Target, an archaeal 4-oxalocrotonate tautomerase-like domain-containing protein: MPLVEVSVTKGALSPEDKVKMANDICDLLLKAIPGLRREAISVIFHEHPGENWVVGGVTVKELIERTKGKR

Starting minibinder, 91 residues: MSEEEKKEEEEKEALAEELAEQAYAILRDLLVPKGDPVVAISVYPEDKDMKMKKSKLKGVAEKFKENEKEFEPVLDVEPGKVSLLIRRKPN

The site centered on an exposed target strand, Leu3 to Ser7, which paired with the binder's first strand. On one side, the binder's first helix lay along the target helix bearing Met21, Leu28 and Ala32. On the other, binder Pro37 and Val38 covered a hydrophobic patch formed by target Trp53, Val60, Leu63 and Ile64. All structures and outcomes here came from computational prediction, and none was measured in an experiment.

The first variant combined Gln22 to Ile, Val38 to Asp and Asn67 to Asp, and was predicted to diminish binding. Originally, binder Gln22 rested on target Leu28 and binder Val38 on target Trp53 and Val60, while binder Asn67 had no stable partner. The variant could not be placed reliably, so its contacts were unknown. Burying a carboxylate in the hydrophobic patch was a plausible cost, though no mutation was tested separately. The start remained the running best.

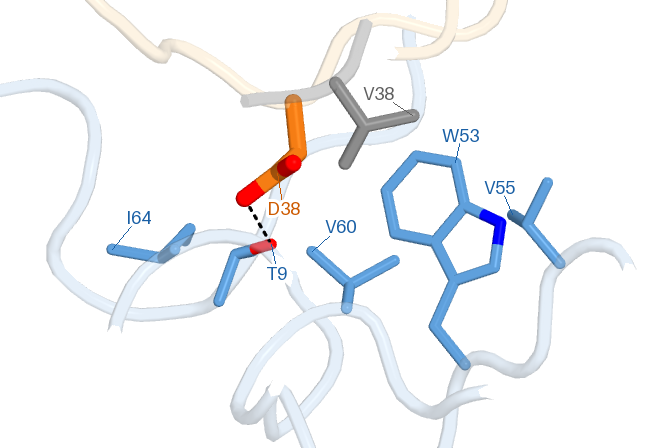
Binder Val38 (gray) to Asp (orange), with target Thr9, Trp53, Val55, Val60 and Ile64 in blue. Here and below, any dashes link polar atoms that lie close in one sampled model; a bond that most other predictions lack is treated as absent in the text.

Lys53 to Ile, in the binder's second helix, was predicted to boost binding greatly. The lysine had grazed target Leu29 and Ile33, and the isoleucine only brushed Leu29. However, binder Asp49 and Met52 now settled against target Ile33, and binder Ile26 reached target Leu28. Removing a charge beside these nonpolar residues may have let the helices sit more snugly. This became the running best.

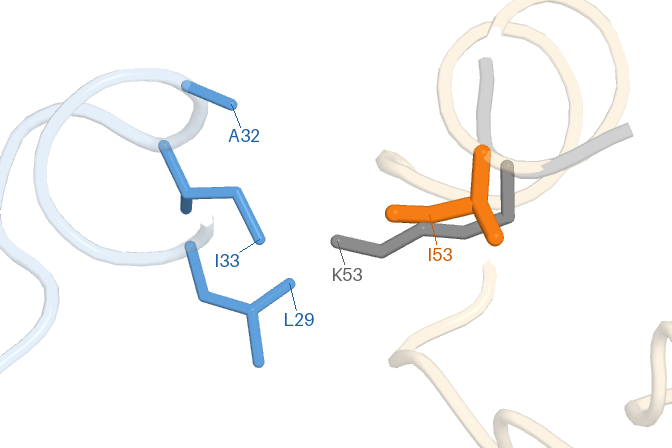
Binder Lys53 to Ile, beside target Leu29, Ala32 and Ile33.

Pro45 to Val, in the loop after the binder's first strand, was predicted to be tolerated, without gain. Unlike the proline, valine lightly touched target Pro2 and Ile33. Binder Lys34 and Asp36 added packing on target Leu13 and Thr9, but binder Glu46 lost its hydrogen bond to the target Met1 backbone, perhaps an even trade. The mutation was set aside.

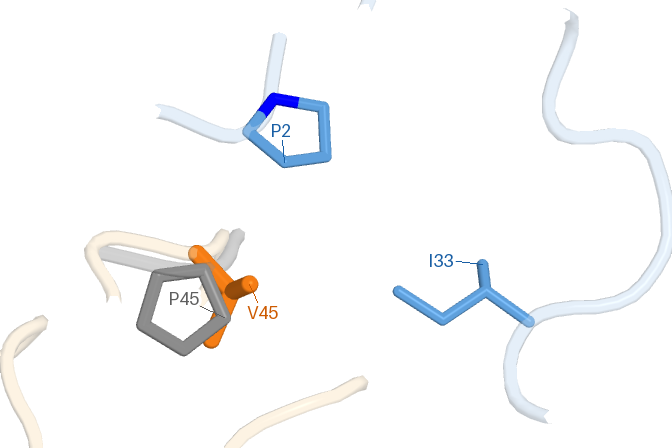
Binder Pro45 to Val, near target Pro2 and Ile33.

Ala40 to Leu left computed binding about level and was not kept. In the binder's first strand, either residue formed a backbone hydrogen bond with target Ser7 and leaned on target Trp53. The larger side chain found no new partner.

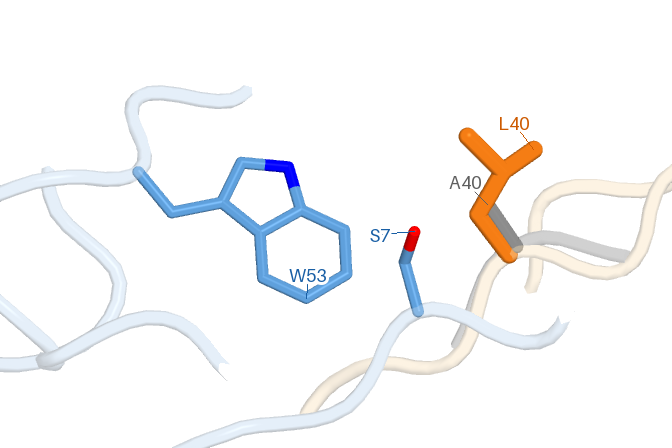
Binder Ala40 to Leu, with target Ser7 and Trp53.

Val43 to Ile, further along that strand, was predicted to be neutral, so the running best stood. Both side chains are beta-branched, which suits a strand, and both packed against target Val4.

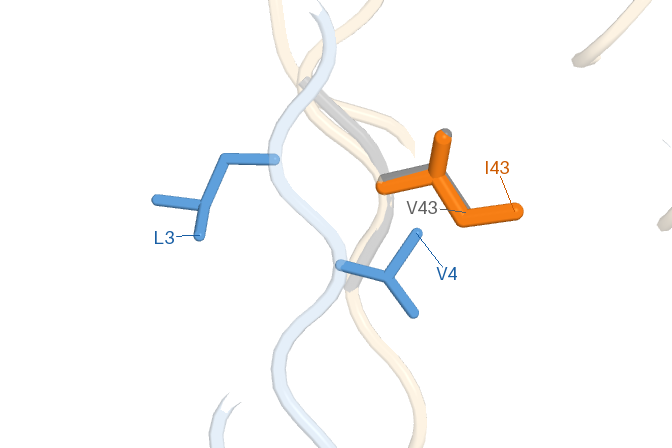
Binder Val43 to Ile, alongside target Leu3 and Val4.

With Lys58 to Gln, computed binding hardly moved, and the lysine stayed. Neither residue at this position in the binder's second helix made lasting contact with the target, which probably explained why the charge mattered little.

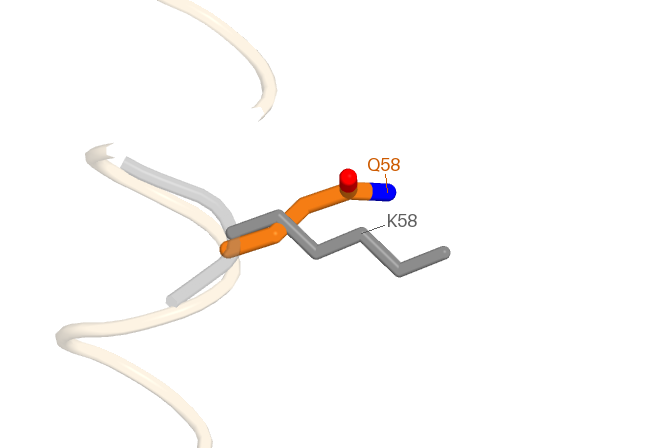
Binder Lys58 to Gln, with no target residue near enough to draw.

Asp49 to His, also in the second helix, was predicted to be tolerated but offered no advantage to carry forward. Histidine lay against target Ile33 as aspartate had, suggesting that this contact did not depend on a negative charge.

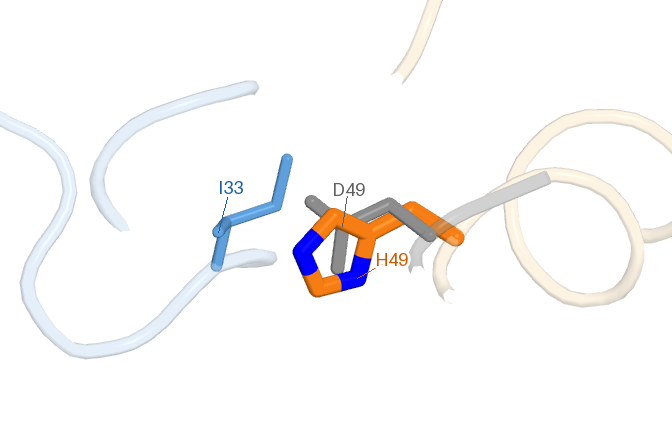
Binder Asp49 to His, next to target Ile33.

Met52 to Tyr made no clear difference to computed binding and was left out. From the binder's second helix, methionine had covered target Ala32 and Ile33, whereas the stiffer aromatic side chain retained only Ala32. The lost contact apparently cost little.

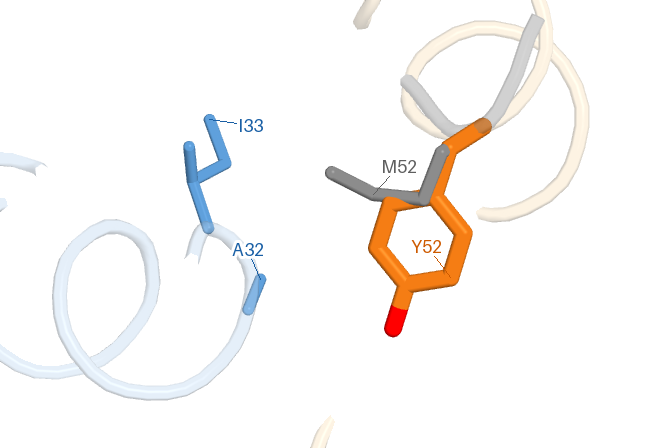
Binder Met52 to Tyr, with target Ala32 and Ile33.

Together, Pro37 to Thr, Arg87 to Lys and Arg88 to Leu were predicted to destabilize the complex severely, and were dropped. The binder's loop proline had nestled against target Val60, Leu63 and Ile64, while threonine instead hydrogen-bonded to target Thr9. In the binder's third strand, Lys87 kept the contact with target Val55, and Leu88 exchanged target Thr67 for Leu63 and Ile64. Binder Asp36 left target Thr9 and Ala12 for Ile64 and a salt bridge with Lys68. Losing the rigid, nonpolar proline may have rearranged the loop unfavorably, but the arginine replacements could also have contributed.

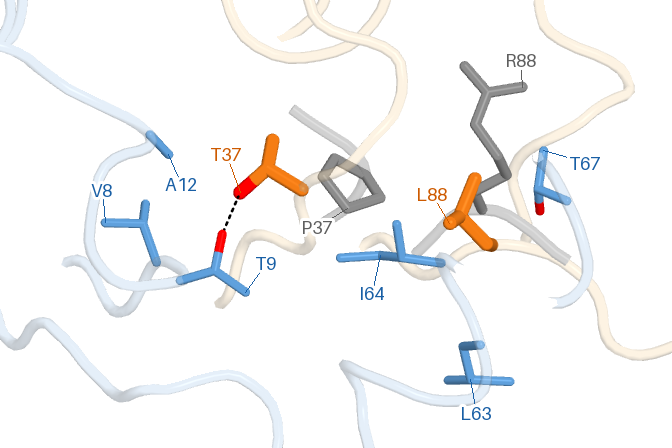
Binder Pro37 to Thr and Arg88 to Leu, with the old binder overlaid on the new pose, near target Thr9, Ala12, Leu63, Ile64 and Thr67.

The next variant carried Leu19 to Met, Ala23 to Met and Pro37 to Ile, and computed binding went down sharply. In the binder's first helix, Met19 added target Leu28 to existing contacts with Lys31 and Ala32. Binder Met23 pressed on target Ile25 and Leu28, where alanine had only skimmed Leu28. Binder Ile37, however, kept just a faint touch on target Ile64 from the proline's patch. Binder Ile26 also lost target Leu28, and binder Asp36 its hydrogen bond to target Thr9. Proline loss was again a suspect, although crowding by the methionines could not be excluded. The running best was unchanged.

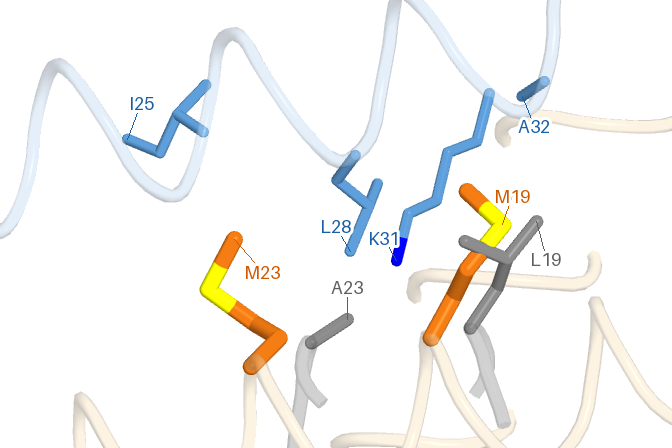
Binder Leu19 to Met and Ala23 to Met, facing target Ile25, Leu28, Lys31 and Ala32.

Ala40 to Leu, Val43 to Ile and Pro45 to Val, now combined, were predicted to stabilize the complex. Binder Leu40 still met target Ser7 and Trp53, binder Ile43 still met target Val4, and binder Val45 brushed target Pro2 and Ile33. Changes elsewhere resembled those with Val45 alone, plus packing of binder Lys34 on target Asp17. Since each mutation had been neutral singly, small hydrophobic gains may have added up, though the contacts did not settle this. All three entered the running best.

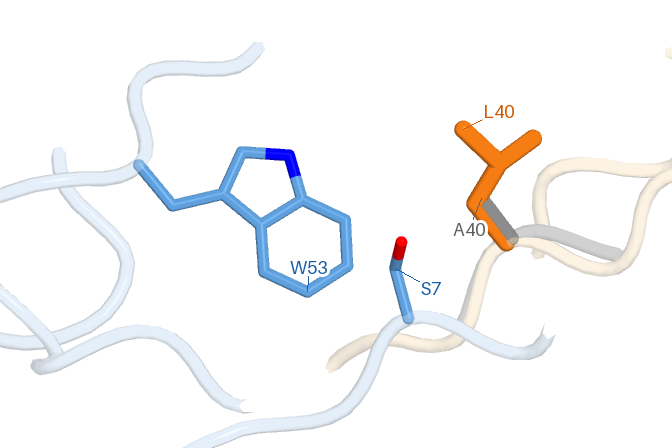
Binder Ala40 to Leu within the combined variant, with target Ser7 and Trp53.

Lys56 to Ile was predicted to be advantageous and was carried forward. The lysine, in the binder's second helix, had no consistent target contact, while isoleucine just reached target Leu28 and Ala32. Packing was lost between binder Gln22 and target Leu28, and between binder Met52 and target Ile33, so contacts alone explained little. As at binder position 53, a nonpolar residue probably suited the nearby hydrophobic surface better than a charged one.

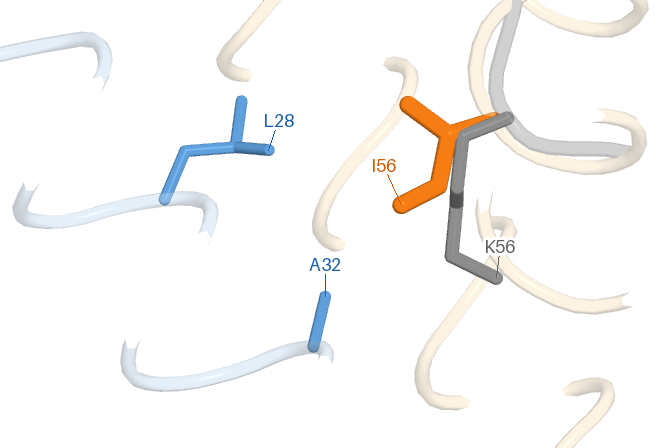
Binder Lys56 to Ile, near target Leu28 and Ala32.

Tyr44 to Phe, in the binder's first strand, was predicted to be neutral and was not adopted. Phenylalanine preserved backbone pairing with target Leu3 and packing on target Leu3 and Glu5. Without the hydroxyl, the hydrogen bond to Glu5 disappeared, so that bond seemed dispensable.

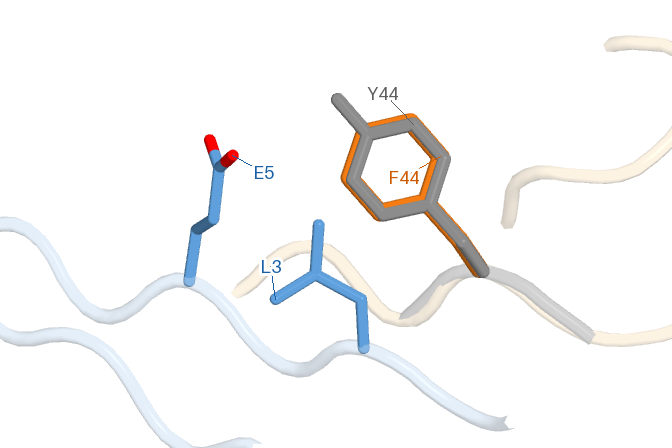
Binder Tyr44 to Phe, with target Leu3 and Glu5.

Ile26 to Asn, in the binder's first helix, was predicted to be damaging and was discarded. Isoleucine had lain against target Met21 and Asp24, but asparagine held only Asp24. Binder Leu30 picked up target Asp17 and Met21, while binder Asp36 lost part of its hold on target Thr9. A polar amide was probably a poor cover for the target's greasy methionine.

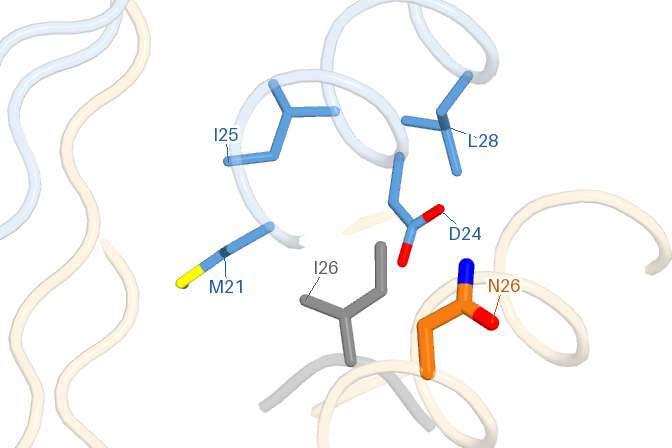
Binder Ile26 to Asn, among target Met21, Asp24, Ile25 and Leu28.

After Tyr44 to Trp, computed binding was essentially unchanged, and tyrosine was retained. Tryptophan kept the backbone pairing and packing with target Leu3, and still hydrogen-bonded to target Glu5 but no longer packed against it. This binder position appeared to accept aromatic rings of different sizes.

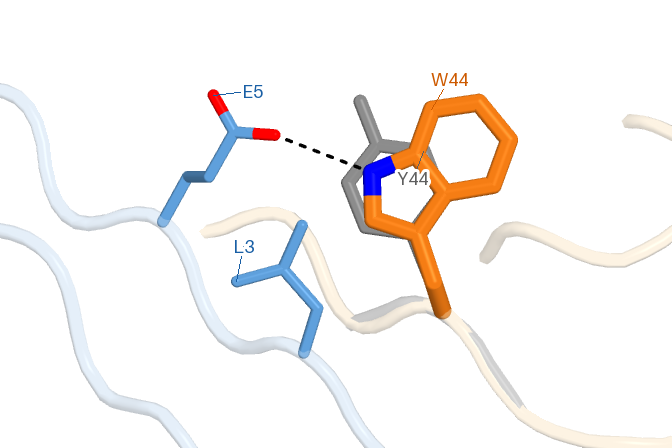
Binder Tyr44 to Trp, beside target Leu3 and Glu5.

Gln22 to Tyr, in the binder's first helix, was predicted to be tolerated, leaving the running best in place. A hydrogen bond to target Lys31 gave way to ring packing on target Asp24 and Leu28, and binder Ala23 also met that leucine. The added packing may simply have offset the lost polar contact.

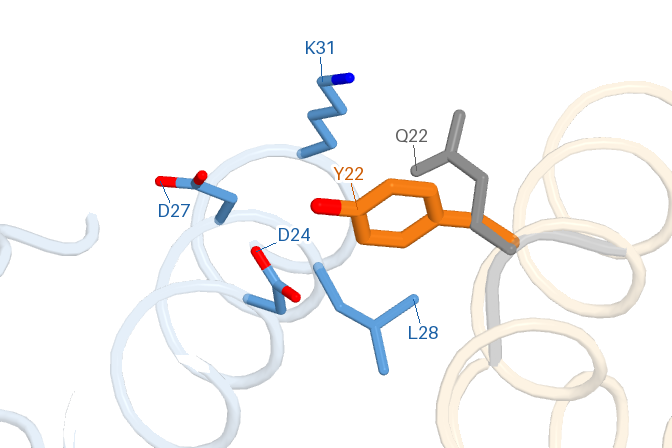
Binder Gln22 to Tyr, with target Asp24, Asp27, Leu28 and Lys31.

A variant with Asp36 to Val, Val38 to Pro and Asp49 to Asn was predicted to diminish binding and was not kept. The binder's loop Asp36 had hydrogen-bonded to both backbone and side chain of target Thr9 and touched target Ala12, all of which valine lost. Binder Pro38 still met target Trp53 and Val60, and binder Asn49 still met target Ile33, but binder Pro37 slipped off target Leu63. The missing hydrogen bonds were a likely cause, though a proline in the strand might also have strained the backbone.

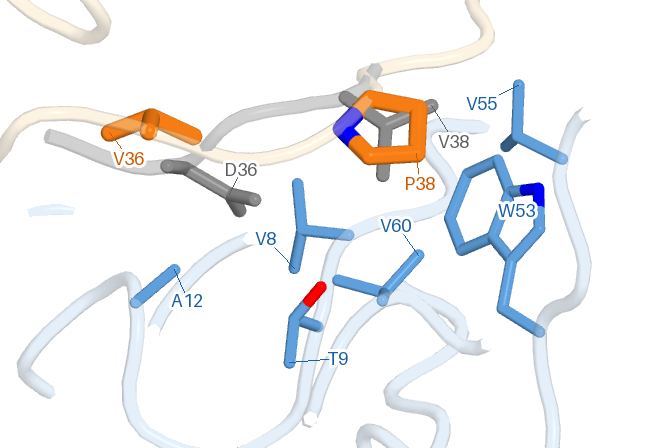
Binder Val38 to Pro and Asp36 to Val, near target Thr9, Ala12, Trp53 and Val60.

The best design overall carried Ala40 to Leu, Val43 to Ile, Pro45 to Val, Lys53 to Ile and Lys56 to Ile. Its computed binding was far above that of the start, and its interface was modelled with confidence.

Final sequence: MSEEEKKEEEEKEALAEELAEQAYAILRDLLVPKGDPVVLISIYVEDKDMKMIKSILKGVAEKFKENEKEFEPVLDVEPGKVSLLIRRKPN

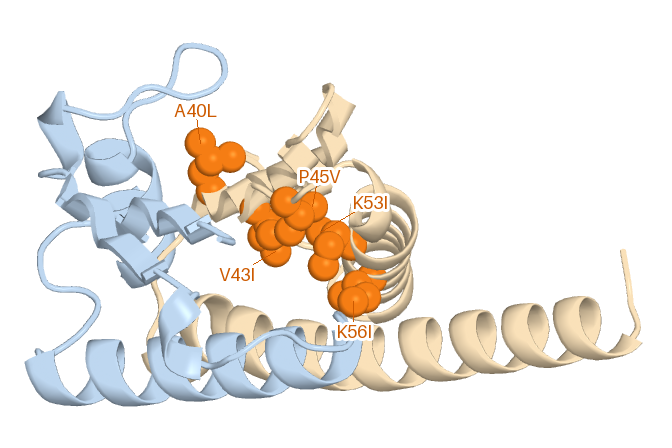
The whole final complex, with the target pale blue, the binder pale orange and side chains that differ from the start as orange spheres.

For this target, the predictions favored a binder strand whose positions 40, 42 and 44 paired with the backbone of target Ser7, Glu5 and Leu3. Binder Leu40, Ile43 and Val45 helped as a set, and Tyr, Phe or Trp served at 44. Toward the target helix, they favored nonpolar side chains: binder Ile26 against target Met21, and isoleucine over lysine at binder positions 53 and 56, near target Leu28, Leu29 and Ala32. Binder position 53 gave the largest gain, while 22, 49, 52 and 58 accepted the single replacements tried.

The favored designs also kept binder Asp36 hydrogen-bonded to target Thr9, and binder Pro37 and Val38 on the patch around target Trp53 and Val60. Every variant that altered this segment lowered computed binding, although each carried several mutations. The predictions therefore argued against disturbing it, and against placing polar or charged side chains at binder positions 26, 53 and 56.